A minibinder against a Sphingomonadaceae heme-binding protein

The surface this binder covered had two neighboring parts. One was a largely hydrophobic patch, built from helices carrying phenylalanine, leucine and methionine. The other was a loop running into a strand, where backbone groups and a histidine were available for hydrogen bonding. The target was a heme-binding protein from Sphingomonadaceae, possibly just one domain of it, and the binder was a helical miniprotein of 69 residues.

Target sequence: MEQGQKDEAGRGEGSLAPEALSGELLEHVLAAARAECERLGVRASIAVVDTAGALAAFLRLPGAFLISTELAIDKAWTAAGFSLSTRGLGDMLAGAEDSVRDGLLRRPRLTVVPGGIPILQGAHCLGAIGVSGGSAQEDEQIAAAGLQQAGTG

Starting binder: SELDKLENEVHAAVLKFMKESKTFKALIEKLREFLKKKGFDYEETIALFRGDPNSTVVTQIQLHELIFG

A model of the two together, with the target as the first chain:
Amino acid sequence: MEQGQKDEAGRGEGSLAPEALSGELLEHVLAAARAECERLGVRASIAVVDTAGALAAFLRLPGAFLISTELAIDKAWTAAGFSLSTRGLGDMLAGAEDSVRDGLLRRPRLTVVPGGIPILQGAHCLGAIGVSGGSAQEDEQIAAAGLQQAGTG
Amino acid sequence: SELDKLENEVHAAVLKFMKESKTFKALIEKLREFLKKKGFDYEETIALFRGDPNSTVVTQIQLHELIFG
């Protein structure tokens, strides 16, 4: 069952190759996350990385702490790399042997601070969003809001 | 496609079983049983998913092995 059976107009998708992170999706994710920052009164950095972990989009709201820039990017990188939220990775590591947990947490970019969430389309990872600037819970809420697409309301 | 539908179902199962399984053997045992009930062989099915670098299923199984294997 390989690709190549497709047809529809546009690039929608199908089995052929969904778009990874289109410019429209990136703009939408950033705008939705920014709107949630405004609603919560949080000044944050918002990063999106692709499946290779390369930065695809970034917005630092005025007033976000300097360190939030790198941390937002690292949260996105971690979530994309494991296809799992940074909170979910932290939950798994809490059950690991000390040497496994400590070894992974010493990696330079890896972080289990909540606020990184993979962007999934079914079972396919398109990349991830990372948010830093508020509390861990606020960062995660902002990241989740960025991924609220046309949820059918 | 039907392969995409199966992969989505396996993805959901992996997420659930990862949370329930404290060893890698337990995860794999649950996944084999899940697939067997659907008429599929675990090794052949996972091999099909390995061809997609964006598949979360293989990544999450490998993550569980890294942590609990």
């Amino acid at each position: 069952m390989e690709q190549g059976q497709k047809d529809e107009a546009g690039r929608g998708e199908g089995s052929l190759a969904p778009e990874a992170l289109s410019g429209e999706l990136l703009e939408h994710v950033l705008a939705a996350a920014r709107a949630e920052c405004e609603r919560l009164g949080v000044r944050a950095s918002i990063a999106v990385v692709d499946t290779a972990g390369a930065l695809a989009a970034f917005l630092r709201l005025p007033g976000a702490f300097l360190i939030s820039t790198e941390l937002a990017i690292d949260k996105a990188w971690t979530a994309a790399g494991f296809s799992l939220s940074t909170r979910g990775l932290g939950d798994m590591l809490a059950g690991a042997e000390d040497s496994v947990r400590d070894g992974l947490l010493r990696r330079p970019r890896l972080t289990v601070v909540p606020g990184g969430i993979p962007i999934l389309q079914g079972a396919h990872c398109l990349g991830a969003i990372g948010v830093s600037g508020g509390s861990a819970q606020e960062d995660e809420q902002i990241a989740a809001a960025g991924l609220q697409q046309a949820g059918t309301g | 496609s039907e392969l995409d539908k199966l992969e989505n179902e396996v993805h959901a199962a992996v997420l659930k079983f990862m949370k329930e399984s404290k060893t890698f053997k337990a995860l794999i045992e649950k996944l084999r049983e899940f697939l067997k009930k659907k008429g599929f062989d675990y090794e052949e099915t996972i091999a099909l998913f390995r061809g997609d670098p964006n598949s979360t299923v293989v990544t999450q199984i490998q993550l569980h092995e890294l942590i609990f294997g």

At the start, the binder's first helix and the loop holding its Asp52 and Asn54 lay against the target's Gly122 to Cys125. Its fourth helix ran from there across the target's Phe82 toward Met92. A script chose the mutations, and each was made on the best design so far, which I call the template. All structures and binding outcomes here were computed, and none was measured.

Predicted affinity went up with L63T. In the binder's fourth helix, Leu63 had touched the target's Phe82, Leu89 and Met92, whereas threonine reached only Phe82. Elsewhere, the binder's Thr59 and Gln60 gained packing against the target's Ser83, and its Met18 met the target's Leu84. The smaller side chain may have let the helix settle closer. This mutant became the template.

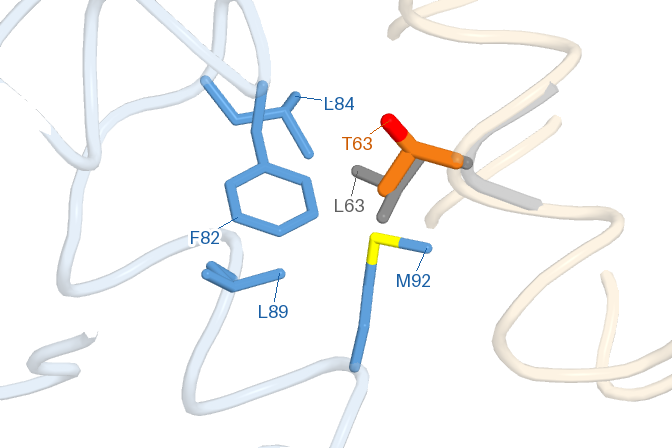
L63T beside the target's Phe82, Leu84, Leu89 and Met92, with the old side chain in gray, the new one in orange and target residues in blue. Throughout, dashed lines are the polar contacts of just the one model drawn; the text goes by what most predictions agree on, which may be fewer bonds.

D52R strengthened binding in the model. In the template, the binder's loop residue Asp52 only grazed the target's His124, while the longer arginine lay against it. The binder's Glu7 and the backbone of its Pro53 also gained hydrogen bonds to His124, and its Asn54 packed against the target's Cys125. Arginine can stack on a histidine ring, and it may have helped organize this corner. D52R joined L63T in the template.

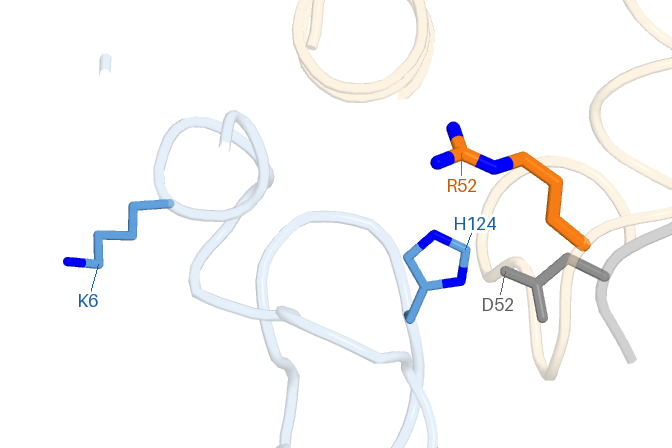
D52R with the target's Lys6 and His124.

I67A was computed to be unfavorable. Ile67, near the end of the binder's fourth helix, had rested on the target's Met92 and Leu93, and alanine kept only Met92. The binder's Thr63 picked up contact with Met92 as its His64 lost it. A methyl group was probably too little to cover this hydrophobic surface, and isoleucine stayed.

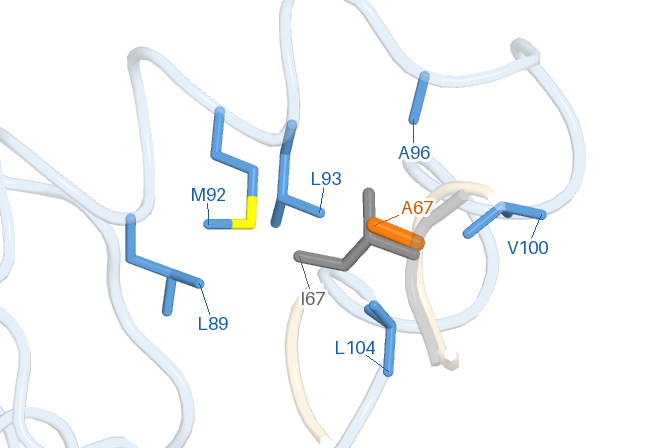
I67A among the target's Leu89, Met92, Leu93, Ala96, Val100 and Leu104.

F68I was expected to weaken binding. Next door on the same binder helix, Phe68 had spread across the target's Met92, Gly95 and Ala96, but isoleucine reached only Met92. The binder's His64 also came off Met92, although its Ile67 gained the target's Leu104. Glycine and alanine leave a shallow surface, which a side chain branching close to its backbone may have struggled to cover.

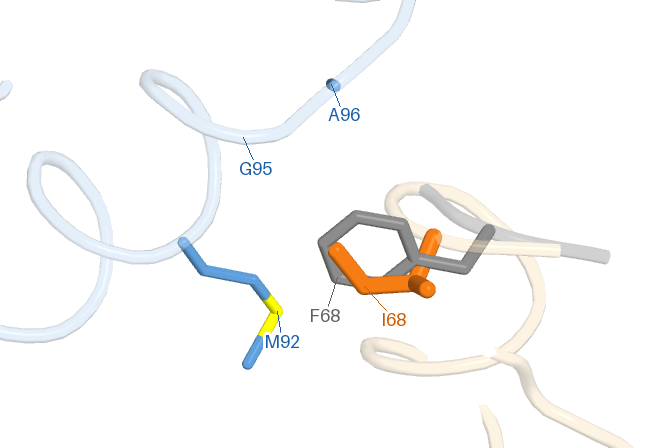
F68I facing the target's Met92, Gly95 and Ala96.

Predicted affinity for the N8F mutant stayed about the same. Asn8, in the binder's first helix, had made a hydrogen bond to the backbone of the target's Ala123. Phenylalanine leaned on the target's Gly122 instead, and the binder's Pro53 gained contact with the target's Pro18. The new packing seemed to roughly offset the lost bond, and the template kept asparagine.

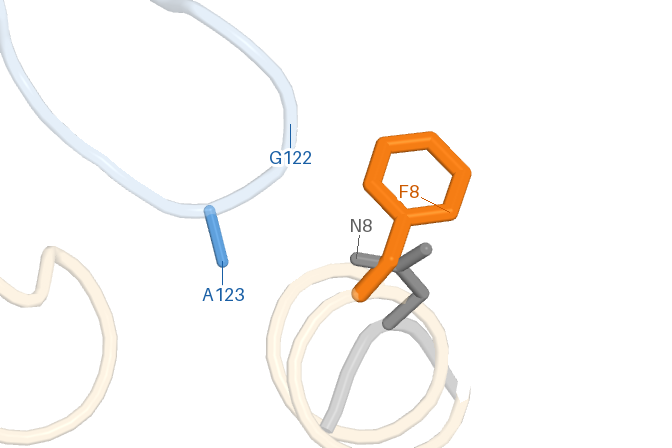
N8F next to the target's Gly122 and Ala123.

The model suggested that F68W weakened binding. Tryptophan covered the same target residues as the binder's Phe68, namely Met92, Gly95 and Ala96, but the binder's His64 again lost Met92. Reaching that surface was evidently not enough. The larger ring may have disturbed the fit of its neighbors, and it was not kept.

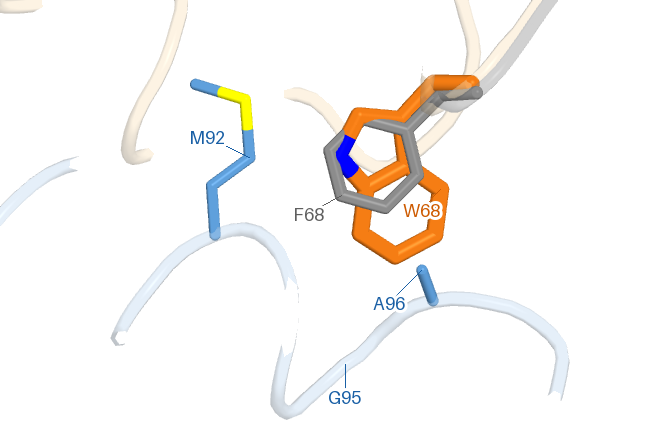
F68W with the target's Met92, Gly95 and Ala96.

T56Y was strongly unfavorable in the prediction. Thr56, early in the binder's fourth helix, had nestled among the target's Ser83, Ala123, His124 and Cys125, bonding to the Ala123 backbone through both its own backbone and its side chain. Tyrosine lost those bonds, touching the target's Leu120, Ala123 and His124 and bonding to the Gly122 backbone instead. The binder's first helix suffered too: Glu7 lost its bond to His124, and Asn8 and His11 let go of Ala123. The ring most likely wedged this region apart.

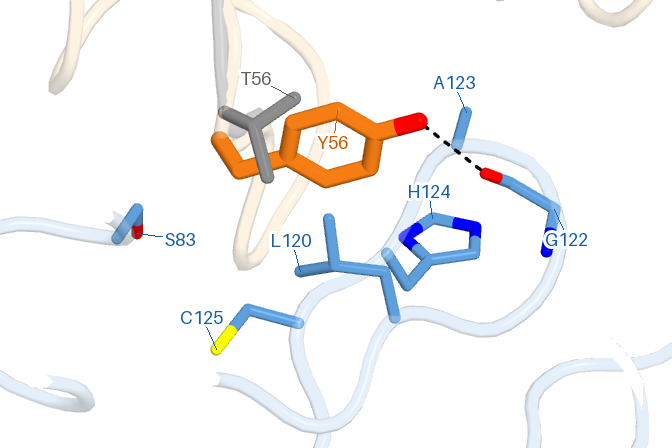
T56Y amid the target's Ser83, Leu120, Gly122, Ala123, His124 and Cys125.

I67M was expected to reduce affinity. Methionine kept the contacts that the binder's Ile67 had made with the target's Met92 and Leu93, and added Leu89 and Leu104. Farther away, however, the binder's Arg52 slipped off the target's His124, and its Gln60 stopped packing on the target's Ser83. The longer, more flexible side chain may have shifted the binder. Isoleucine had now outperformed both a shorter and a longer replacement.

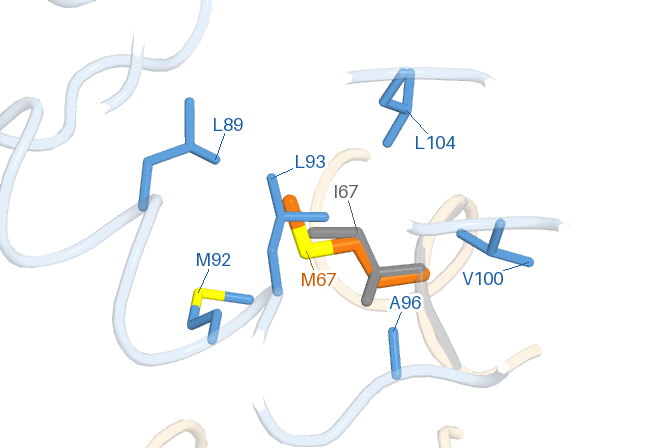
I67M with the target's Leu89, Met92, Leu93, Ala96, Val100 and Leu104.

Predicted affinity went down with E7Q. In the binder's first helix, glutamine still touched the target's Ala123 but lacked Glu7's hydrogen bond to His124. The binder's Arg52 also lost His124, and its Asn54 lost packing against the target's Cys125. Since glutamine is nearly the same size, the charged carboxylate probably mattered in holding this cluster together.

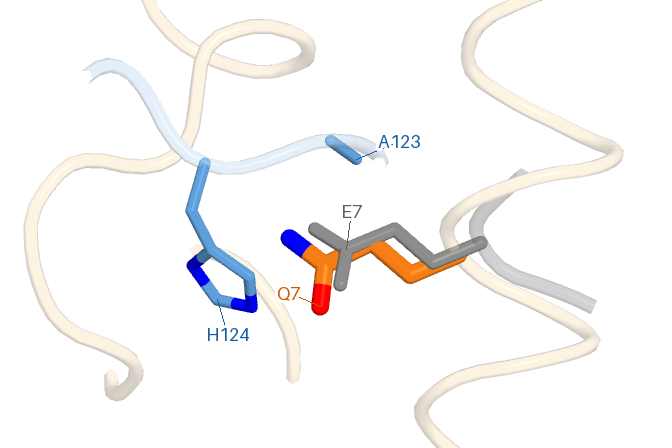
E7Q beside the target's Ala123 and His124.

Going by the model, H11Y weakened binding. His11, a turn farther along the binder's first helix, had rested on the target's Ala123. Tyrosine kept that contact and extended to the target's Leu120. The contacts did not explain the decline, and histidine remained in the template.

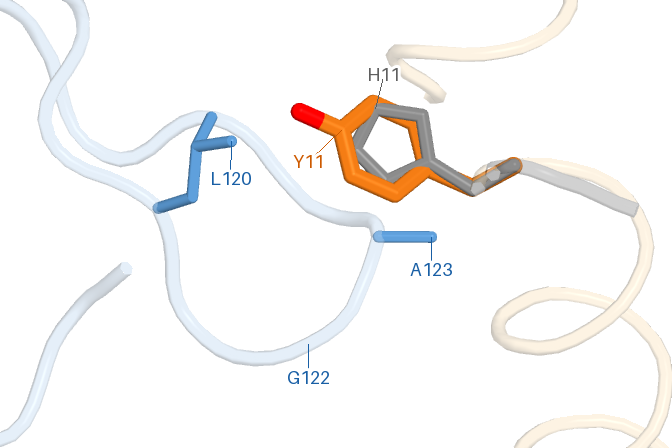
H11Y near the target's Leu120, Gly122 and Ala123.

H11V also came out as unfavorable in the calculation. Valine still touched the target's Ala123, but the binder's Glu7 lost its bond to His124, and packing disappeared between its Asn54 and Cys125 and between its Thr56 and Ala123. With both a larger and a smaller substitute faring worse, histidine's particular shape or polarity seemed to suit this spot.

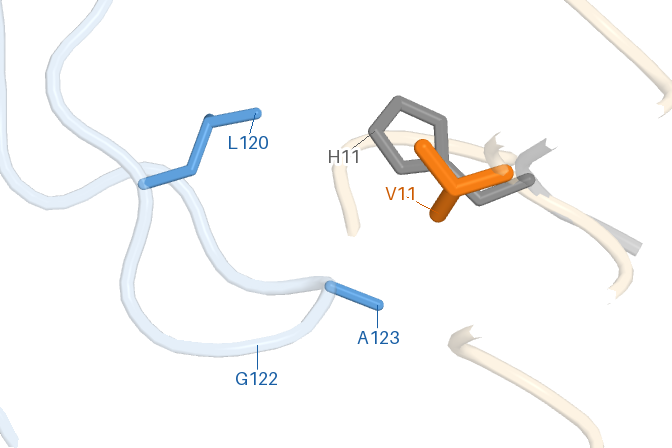
H11V with the target's Leu120, Gly122 and Ala123.

M18I was expected to leave binding about as it was. Met18, in the binder's first helix, had packed against the target's Leu84 and Met92, and the shorter isoleucine only brushed them. That suggested these contacts contributed little. With no advantage from the swap, the template kept methionine.

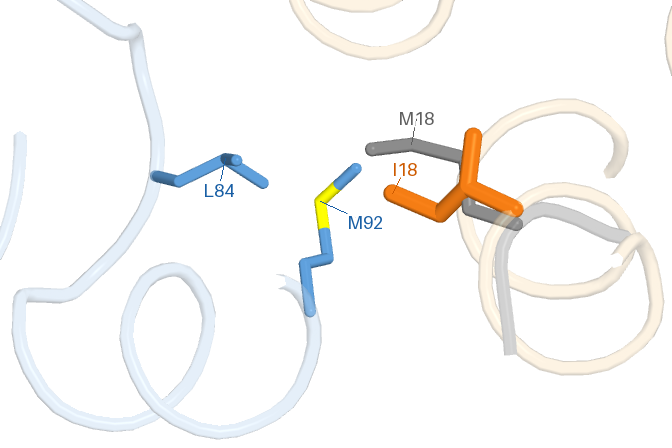
M18I opposite the target's Leu84 and Met92.

Predicted affinity for the L15V mutant hardly moved. Leu15, also in the binder's first helix, had been only just within reach of the target's Leu84, and valine made no consistent contact with the target. There was apparently little to lose here, and the template was unchanged.

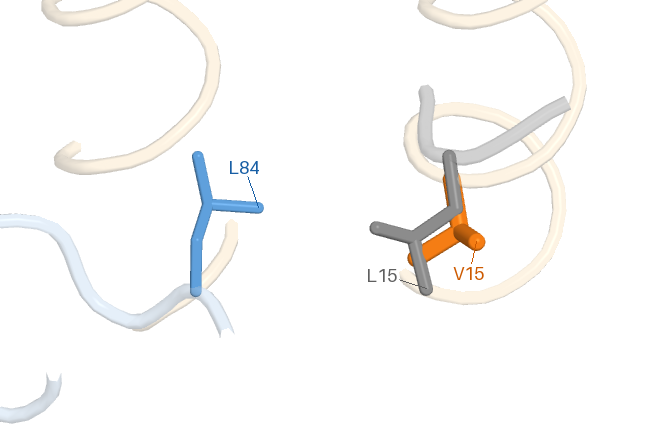
L15V and the target's Leu84.

The model left binding essentially unchanged with F68L. Like the binder's Phe68, leucine covered the target's Met92, Gly95 and Ala96. The binder's Ile67 gained the target's Leu104, while its Met18 lost Leu84 and Met92 and its Arg52 lost His124. An aromatic ring thus appeared optional. Unlike isoleucine and tryptophan, leucine preserved the contact between the binder's His64 and Met92, which may explain why it was tolerated. Phenylalanine stayed in the template.

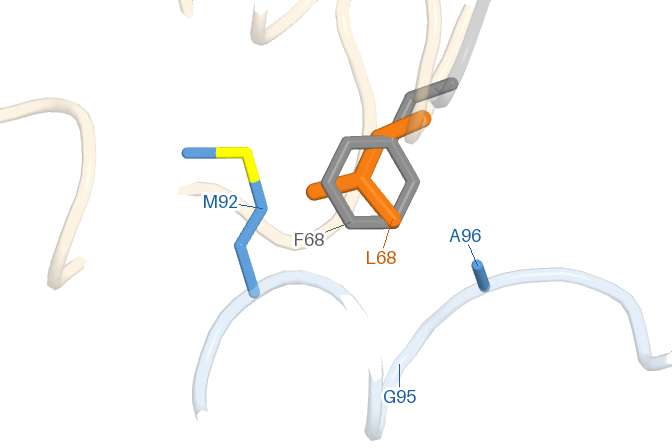
F68L against the target's Met92, Gly95 and Ala96.

T63F was computed to be highly unfavorable. Despite its size, phenylalanine touched only the target's Phe82, just as the binder's Thr63 had, and the binder's Gln60 lost its packing on the target's Ser83. Together with the earlier gain from removing leucine, this suggested that bulk at position 63 held the fourth helix away from the target.

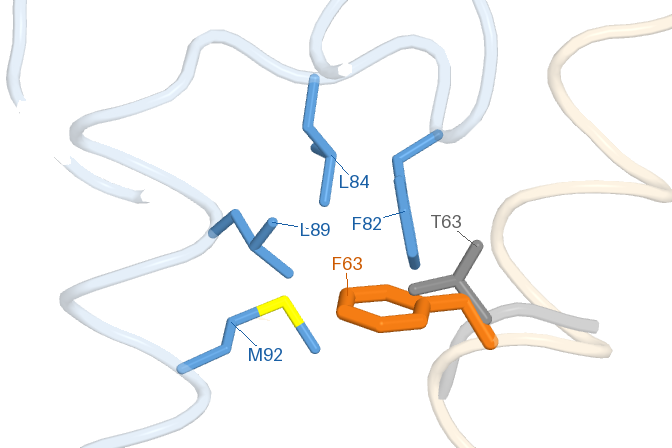
T63F with the target's Phe82, Leu84, Leu89 and Met92.

M18Y was expected to weaken binding. Tyrosine kept the contacts of the binder's Met18 with the target's Leu84 and Met92, but the binder's Arg52 came away from His124 and its Gln60 no longer packed on Ser83. The position had tolerated isoleucine, so the trouble was perhaps a large, rigid ring nudging the binder out of place.

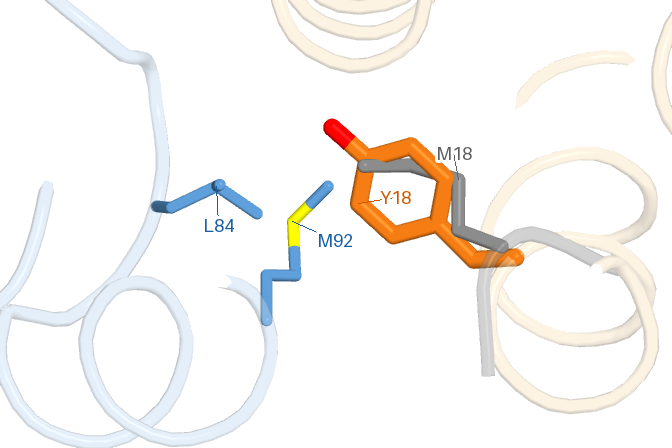
M18Y beside the target's Leu84 and Met92.

Predicted affinity stayed about level with T63A. Alanine touched the target's Phe82, as the binder's Thr63 had. Threonine's hydroxyl therefore seemed dispensable, and its advantage over leucine and phenylalanine was probably a matter of size. The template retained threonine.

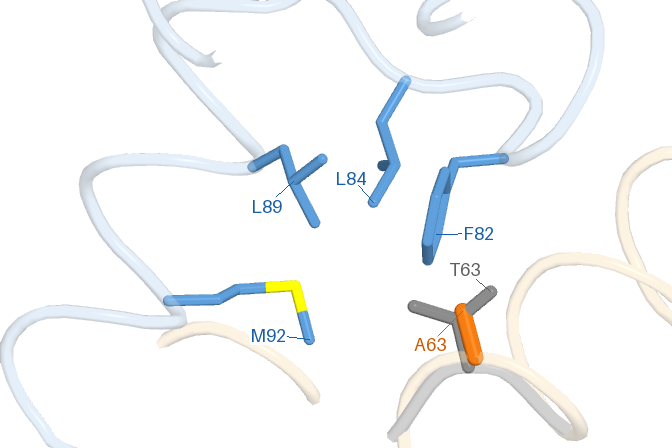
T63A near the target's Phe82, Leu84, Leu89 and Met92.

T56A strengthened binding in the model. Alanine gave up the packing of the binder's Thr56 against the target's Ser83, Ala123, His124 and Cys125, along with the side-chain hydrogen bond, and kept just the backbone-to-backbone bond with Ala123. Lost contacts could not themselves explain a gain. Given the result with tyrosine, though, I inferred that the site was tight and that alanine let the backbones meet with less strain. The mutation was carried forward.

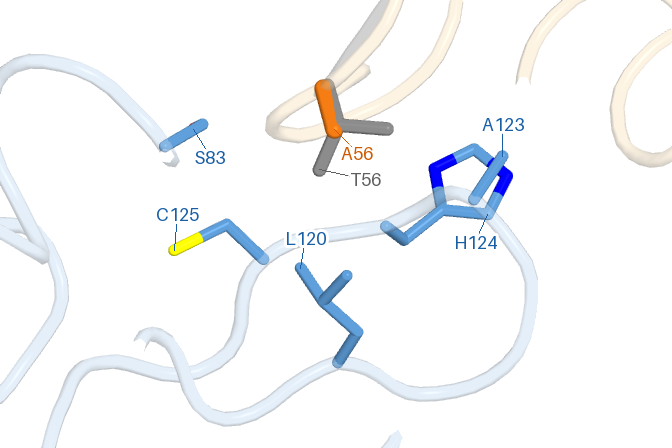
T56A among the target's Ser83, Leu120, Ala123, His124 and Cys125.

The best design overall combined D52R, T56A and L63T. It was predicted to bind far better than the starting design, and its interface was modelled with confidence.

Final binder: SELDKLENEVHAAVLKFMKESKTFKALIEKLREFLKKKGFDYEETIALFRGRPNSAVVTQIQTHELIFG

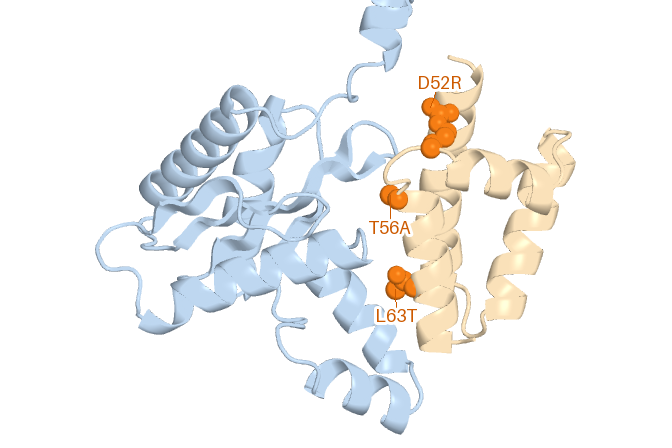
The final complex, with the target in pale blue, the binder in pale orange and side chains that differ from the start as orange spheres.

Against the target's Ala123 to Cys125, the predictions favored a close, hydrogen-bonded fit. The binder's Ala56, Pro53 and Asn54 supplied backbone bonds, supported by glutamate at 7, histidine at 11 and arginine at 52. Position 56 did best with a very small side chain. Along the target's Phe82 and Ser83, the binder's Thr59 and Gln60 made contact, and position 63 also needed to be small, with threonine or alanine serving about equally.

The hydrophobic surface around the target's Met92 called for more substantial side chains: isoleucine at binder position 67, and phenylalanine or leucine at 68. Binder positions 8, 15 and 18 allowed some variation without gain. The predictions argued most strongly against aromatic rings at 56 and 63, and also against tyrosine at 11 or 18, valine at 11, glutamine at 7, alanine or methionine at 67, and isoleucine or tryptophan at 68. Overall, they favored side chains sized to let both parts of the interface sit close, even when a larger one touched more of the target.